Tuning a minibinder against a Tremellales nitroreductase domain-containing protein

The target is a nitroreductase domain-containing protein from the fungal order Tremellales, and the sequence used here may be just one domain of it. Its binding site spans helices and loops, combining leucine, valine and aromatic side chains with several lysines.

Target sequence: MSLIGSIEERRSHYVIDDRCDVEPAEVTALVKKVLRHVPSMFNMQSTRIVVLFGEHHRKLWDLVIGSLGEDILQKRPNVAHEHFSKVIDKLRSLQNGYGTLLFFEDGQTIEEIIEKYPAYRDKFETWSLQSSAIAQYAIWLTFTNLNPRIGMTLQHYYPDREEIGRLWGIPKEWKMTGQMPFGNIVEQPKEKSFKSPDDLVKVFT

Starting binder, 74 residues: GEEALERLISVLEEKSGLGAKSALEYFIEIVKDNDLDWVVSVLKKAKNGEASELSDEQLEDAADFIEIAAPILQ

In silico complex, binder last:
Amino acid sequence: MSLIGSIEERRSHYVIDDRCDVEPAEVTALVKKVLRHVPSMFNMQSTRIVVLFGEHHRKLWDLVIGSLGEDILQKRPNVAHEHFSKVIDKLRSLQNGYGTLLFFEDGQTIEEIIEKYPAYRDKFETWSLQSSAIAQYAIWLTFTNLNPRIGMTLQHYYPDREEIGRLWGIPKEWKMTGQMPFGNIVEQPKEKSFKSPDDLVKVFT
Amino acid sequence: GEEALERLISVLEEKSGLGAKSALEYFIEIVKDNDLDWVVSVLKKAKNGEASELSDEQLEDAADFIEIAAPILQ
Repeated sequence: MSLIGSIEERRSHYVIDDRCDVEPAEVTALVKKVLRHVPSMFNMQSTRIVVLFGEHHRKLWDLVIGSLGEDILQKRPNVAHEHFSKVIDKLRSLQNGYGTLLFFEDGQTIEEIIEKYPAYRDKFETWSLQSSAIAQYAIWLTFTNLNPRIGMTLQHYYPDREEIGRLWGIPKEWKMTGQMPFGNIVEQPKEKSFKSPDDLVKVFT
Repeated sequence: GEEALERLISVLEEKSGLGAKSALEYFIEIVKDNDLDWVVSVLKKAKNGEASELSDEQLEDAADFIEIAAPILQ
């Protein structure tokens, strides 16, 4: 598939399963290769990725659902539990997938680069998030290009940070920036609308 | 009542970072994409100036729901 074709095809997929014909080692090798070539300001290379398959992937989503349960209990809403069950079902649909990429920015790396360029301290949070977004999109696009039966989405409702740190040895200075569950596409996404490109791009020659 | 409506609008503004009208439009689309018809009904009536058709419980339930679920729905 052409690069432009992949850009046009890439969508968020929420209904997925674990029937992927790709091995964890193949996914991992691809993630490493793409991440190696992601740009960053001052070449700081602050982005970190944890890849979870199988029982680890399922455990992550159990923890995310558990966090939702704790939020419901703490806030004590009057809303019937049936309404939250649809939200839980959405999270369980992601849990049915093949794996999850967890994205982080390494605060230690960022502090080290700030020490070299202290005049830019106020910029590094933005630049770090930009690098993370580039990595997320580059990996997403690469999977779309190489295996269009694999669907991905981006999710920002995180589990308890201390617990995932204990389970997977994640340094405390790594700040989460996204969760990208992926798997075999079960349902195609809804048709989407686009703004006119003429409204988004100004050209001067 | 007005207090319950104001709370709903405040929650929508907080969770979206948008002004009231834009926040309503934003969450109507997100909630509709997630098949949550009861919330869509509440938000549409609030947007269309029909909040008097809603009980305080409906308004507060929608606010509570969005406050908790917004990060998952977005």

At the outset, the binder's fourth helix lays Phe65, Ile68 and Ile72 across a nonpolar patch that includes target Leu68, Phe84, Val87 and Leu91. Its second helix and the following loop meet target Lys86 and Lys90. All structures and outcomes here are computed, and none has been checked by experiment. Each design makes one swap in the baseline, meaning the best binder so far.

What happens when L36V shortens a side chain in the binder's loop between its second and third helices?

Prediction: The design is a better predicted binder and becomes the baseline. Valine rests against target Lys86, as leucine did. The smaller, branched side chain may suit the loop, but the contacts alone do not explain the gain.

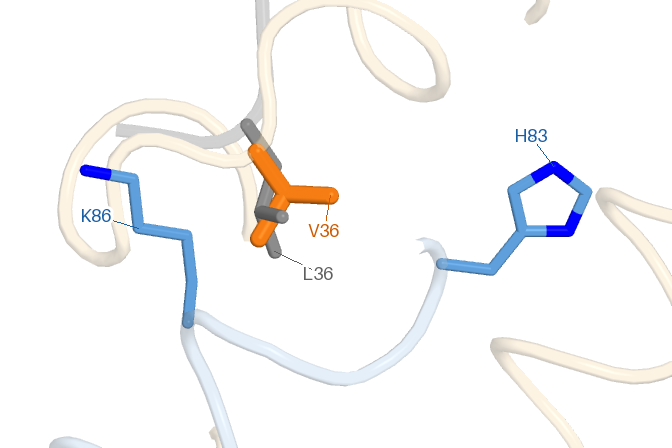
L36V near target His83 and Lys86, with the old side chain in gray, the new one in orange and target residues in blue. Here and below, any dashes link polar atoms that lie close in one sampled model; the text follows the consensus of the predictions, so the two can differ.

How does the binder respond to D61A, which removes a negative charge from its fourth helix?

Prediction: It is a poorer predicted binder, so Asp61 stays. The aspartate forms a salt bridge with target Arg76 and leans on target His83, whereas alanine only grazes His83. In this baseline, nothing appears to make up for the lost charge pair.

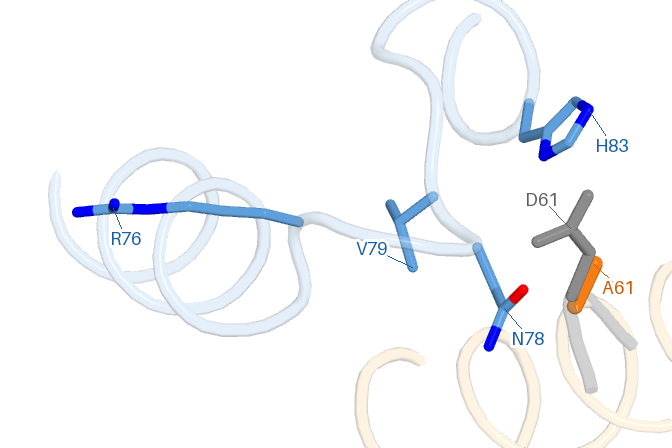
D61A with target Arg76, Asn78, Val79 and His83.

What does V39A do by trimming a side chain in the binder's third helix?

Prediction: The result is a better predicted binder, and V39A joins L36V in the baseline. Neither valine nor alanine makes lasting contact with the target, but neighboring binder Trp38 gains a hydrogen bond to the backbone of target His83. The smaller residue may let the tryptophan settle differently.

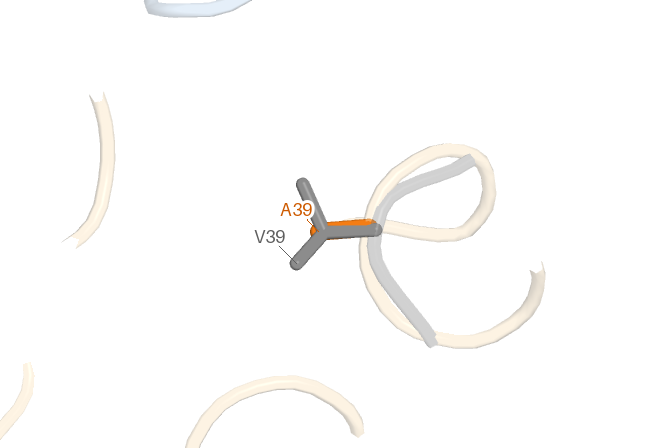
V39A, with no target residue near enough to draw.

What follows when R7F puts an aromatic ring in the binder's first helix?

Prediction: This is a poorer predicted binder, and the swap is dropped. Arginine places a positive charge near target Lys75, while phenylalanine makes no consistent contact. Removing that repulsion looks helpful, as does a new backbone hydrogen bond between binder Leu73 and target Lys90, so the contacts leave the loss unexplained.

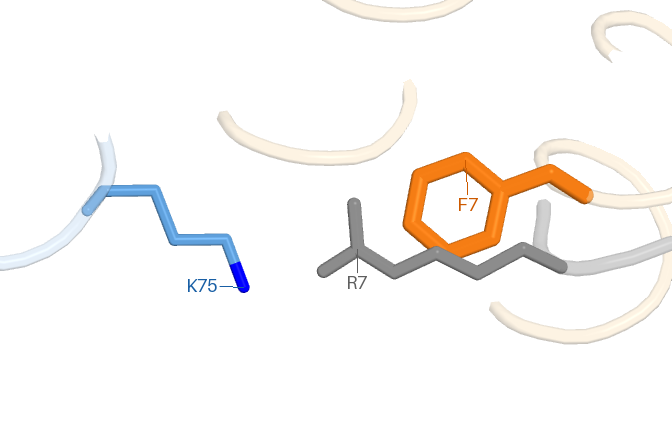
R7F beside target Lys75.

What comes of adding a hydroxyl to the binder's fourth helix with A70S?

Prediction: Predicted binding is about the same, and the baseline keeps Ala70. Neither side chain engages the target steadily. Binder Ala69 picks up a contact with target Val87, to no clear benefit.

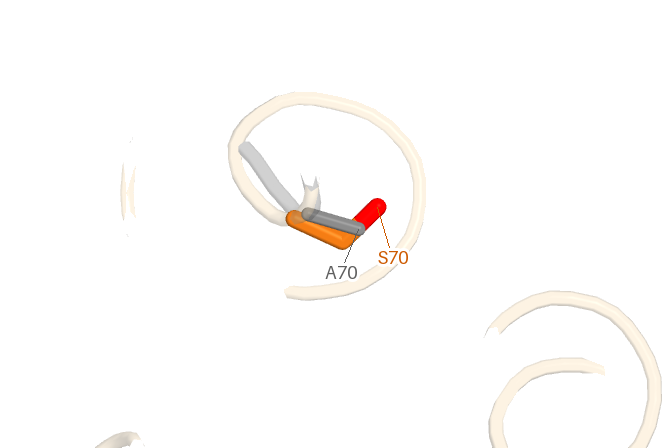
A70S, with no target residue within drawing range.

How does D35V, a nonpolar swap in the binder's loop, fare?

Prediction: The design is a far poorer predicted binder and is set aside. Aspartate lies against target Lys86 and forms a salt bridge with target Lys190. Valine cannot pair with a charge and only brushes Lys86. New contacts from binder Ala69 to target Val87 and binder Leu73 to target Lys90 do not compensate, suggesting that these lysines favor an acidic partner at this loop position.

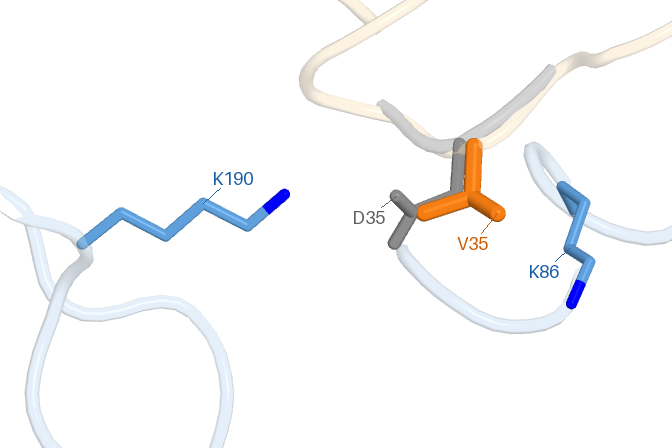
D35V with target Lys86 and Lys190.

And what about D33T, in the binder's second helix?

Prediction: Threonine makes a poorer predicted binder, so Asp33 remains. Both versions have a backbone hydrogen bond with target Lys190, which therefore cannot explain the difference. The aspartate's charge may help at longer range in this lysine-rich area.

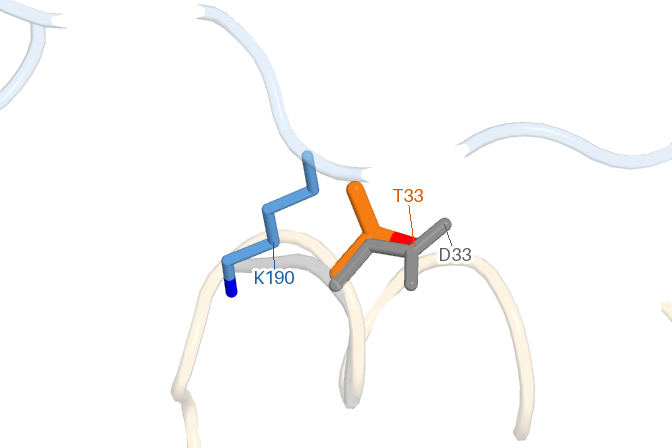
D33T next to target Lys190.

What is the effect of W38T, which exchanges a large ring in the binder's third helix for a small polar group?

Prediction: A far poorer predicted binder results, and Trp38 is kept. Tryptophan presses against target His83 and hydrogen bonds to its backbone. Threonine also hydrogen bonds to His83 and touches target Glu82, while binder Val36 now meets His83. These contacts apparently cannot replace the broad indole surface.

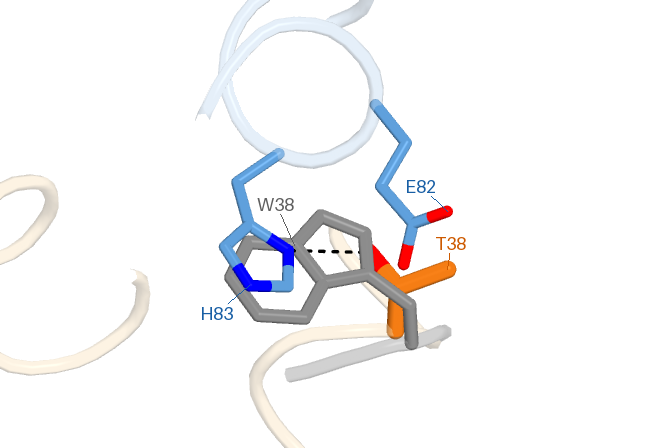
W38T with target Glu82 and His83.

What happens when N34Q lengthens an amide side chain in the binder's second helix by one carbon?

Prediction: The design is a poorer predicted binder and is not kept. Asparagine hydrogen bonds to target Lys90, but glutamine merely skims target Lys86 and Lys90. Since the functional group is the same, its placement is probably what matters.

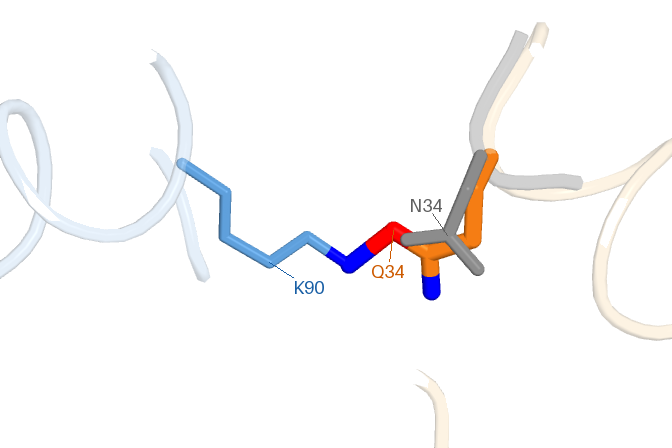
N34Q beside target Lys90.

How does the binder take to D64W, which brings a bulky ring into its fourth helix?

Prediction: It is a poorer predicted binder, leaving Asp64 in place. Aspartate sits against target Lys75, and tryptophan reaches target Arg76 too. Binder Asp61 also gains a hydrogen bond to target His83, and binder Arg7 no longer lies close to Lys75. Losing a negative charge beside two basic residues may outweigh these apparent gains.

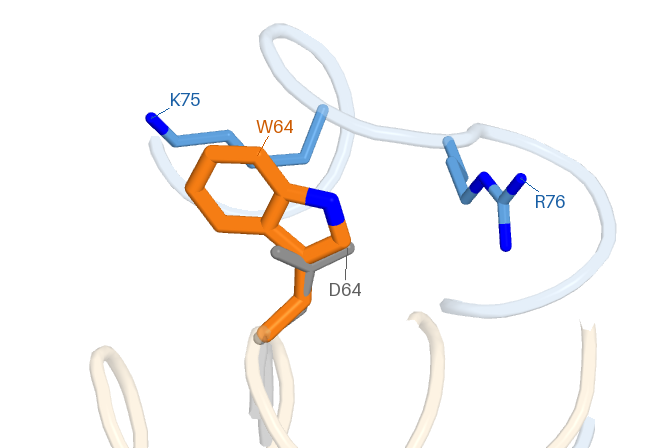
D64W with target Lys75 and Arg76.

What does E2S do near the beginning of the binder's first helix?

Prediction: The design is neither a better nor a poorer predicted binder, so the baseline stands. Glutamate and serine both lack a stable target contact, which fits a position with little role at the interface.

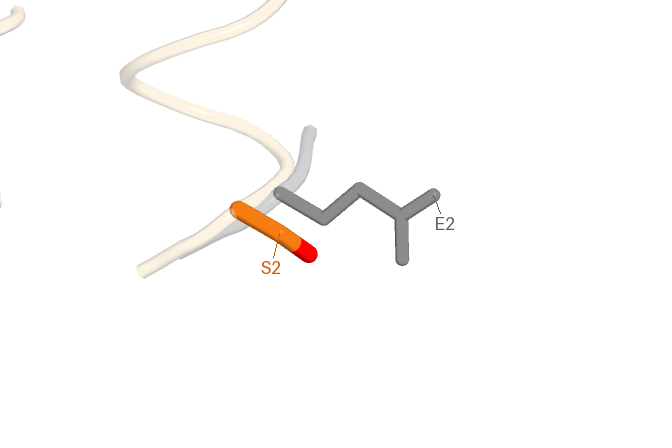
E2S, with no target residue close enough to show.

What if L73F places a larger nonpolar side chain near the end of the binder's fourth helix?

Prediction: This is a far poorer predicted binder, and Leu73 stays. Leucine makes only glancing contact with target Val87 and Lys90, whereas phenylalanine sits squarely against Val87. The added contact does not account for the loss, though the rigid ring might disturb how the helix is seated.

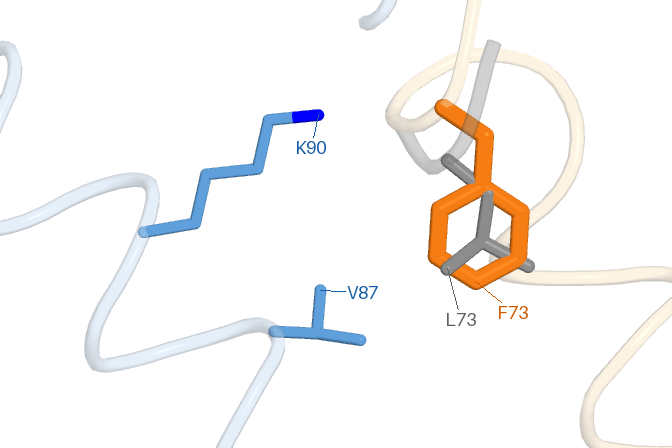
L73F with target Val87 and Lys90.

How does reversing a charge in the binder's second helix with K21E turn out?

Prediction: The design is a comparable predicted binder, and the swap is not carried forward. Neither residue holds a contact with the target. Extra negative charge seems to offer little here, despite the site's lysines.

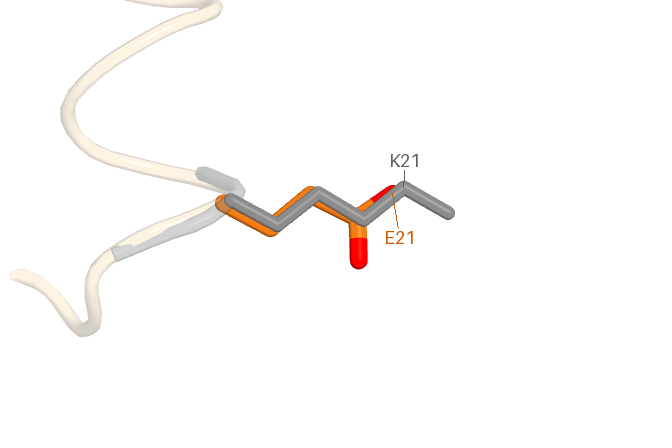
K21E, with no target residue near enough to appear.

What happens when F65N replaces a ring in the binder's fourth helix with an amide?

Prediction: The outcome is a far poorer predicted binder, and the baseline is unchanged. Phenylalanine nestles among target His83, Phe84 and Val87. With asparagine, the binder cannot be placed reliably, so its new contacts are unknown. A small polar group is probably ill suited to covering this largely nonpolar patch.

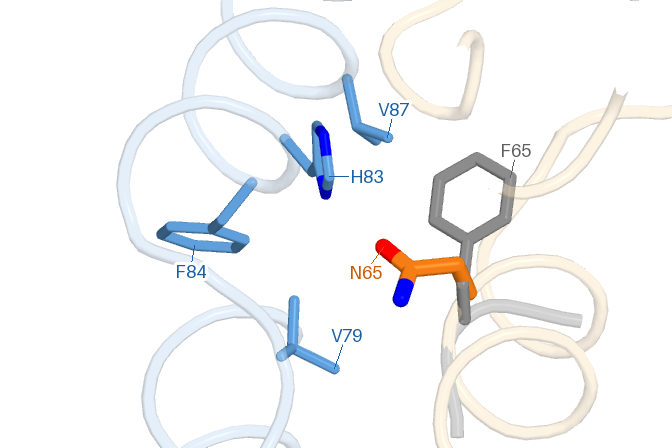
F65N with target Val79, His83, Phe84 and Val87.

What comes of E67M, an uncharged replacement of similar length in the same helix?

Prediction: Methionine gives a poorer predicted binder, so Glu67 is retained. Glutamate forms a salt bridge with target Lys75, while methionine finds no regular partner on the target. The missing charge pair is the likely cost.

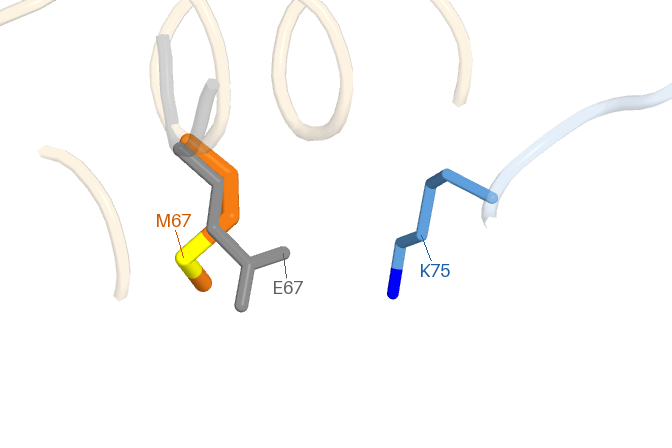
E67M beside target Lys75.

How does D61A fare in the binder's fourth helix when the baseline carries L36V and V39A?

Prediction: Here it yields a better predicted binder, which becomes the baseline. Alanine again gives up the salt bridge to target Arg76, and it only lightly touches target Asn78, Val79 and His83. This time, however, binder Asp64 gains a hydrogen bond to Asn78 and a contact with Val79, which may more than repay the loss. The two baselines given this swap differ only by V39A, so a residue with no steady target contact can apparently reverse the effect of a swap elsewhere.

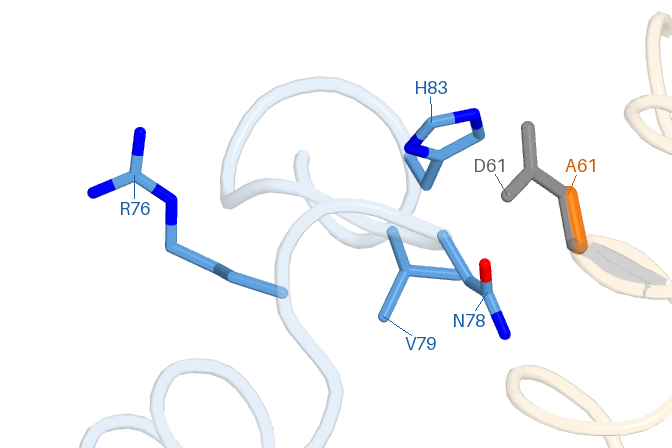
D61A with target Arg76, Asn78, Val79 and His83.

The best design overall carries L36V, V39A and D61A. It is a far better predicted binder than the starting sequence, and its interface is modelled with confidence.

Final sequence: GEEALERLISVLEEKSGLGAKSALEYFIEIVKDNDVDWAVSVLKKAKNGEASELSDEQLEAAADFIEIAAPILQ

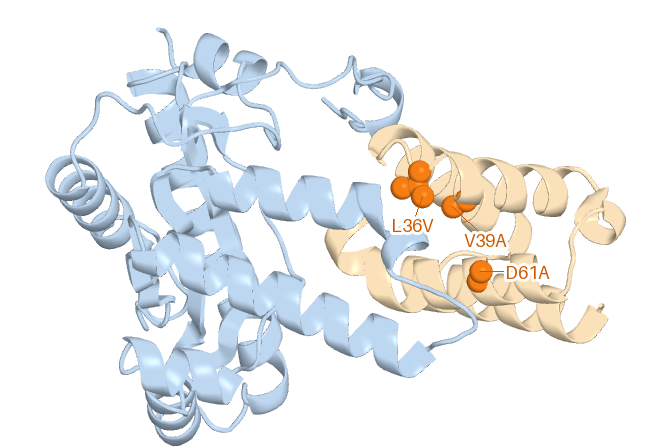
The whole final complex, with the target in pale blue, the binder in pale orange and side chains that differ from the start as orange spheres.

Against this target, the predictions favor a nonpolar center with well-placed polar partners around it. The binder's aromatic anchors are Phe65, against target His83, Phe84 and Val87, and Trp38, against target His83. Binder Ile68, Pro71 and Ile72 extend the nonpolar face toward target Leu91 and Tyr157, although no swap tests them. Around this center, the predictions favor acids at binder positions 33 and 35, near target Lys190, and at 64 and 67, near target Lys75, along with the short amide of binder Asn34 for target Lys90.

Smaller side chains are favored at binder positions 36 and 39, and at 61 once Ala39 is present. The swaps to avoid are those that trade the aromatic anchors for small polar groups, neutralize the favored acids, lengthen Asn34, or put large rings at binder positions 7, 64 or 73.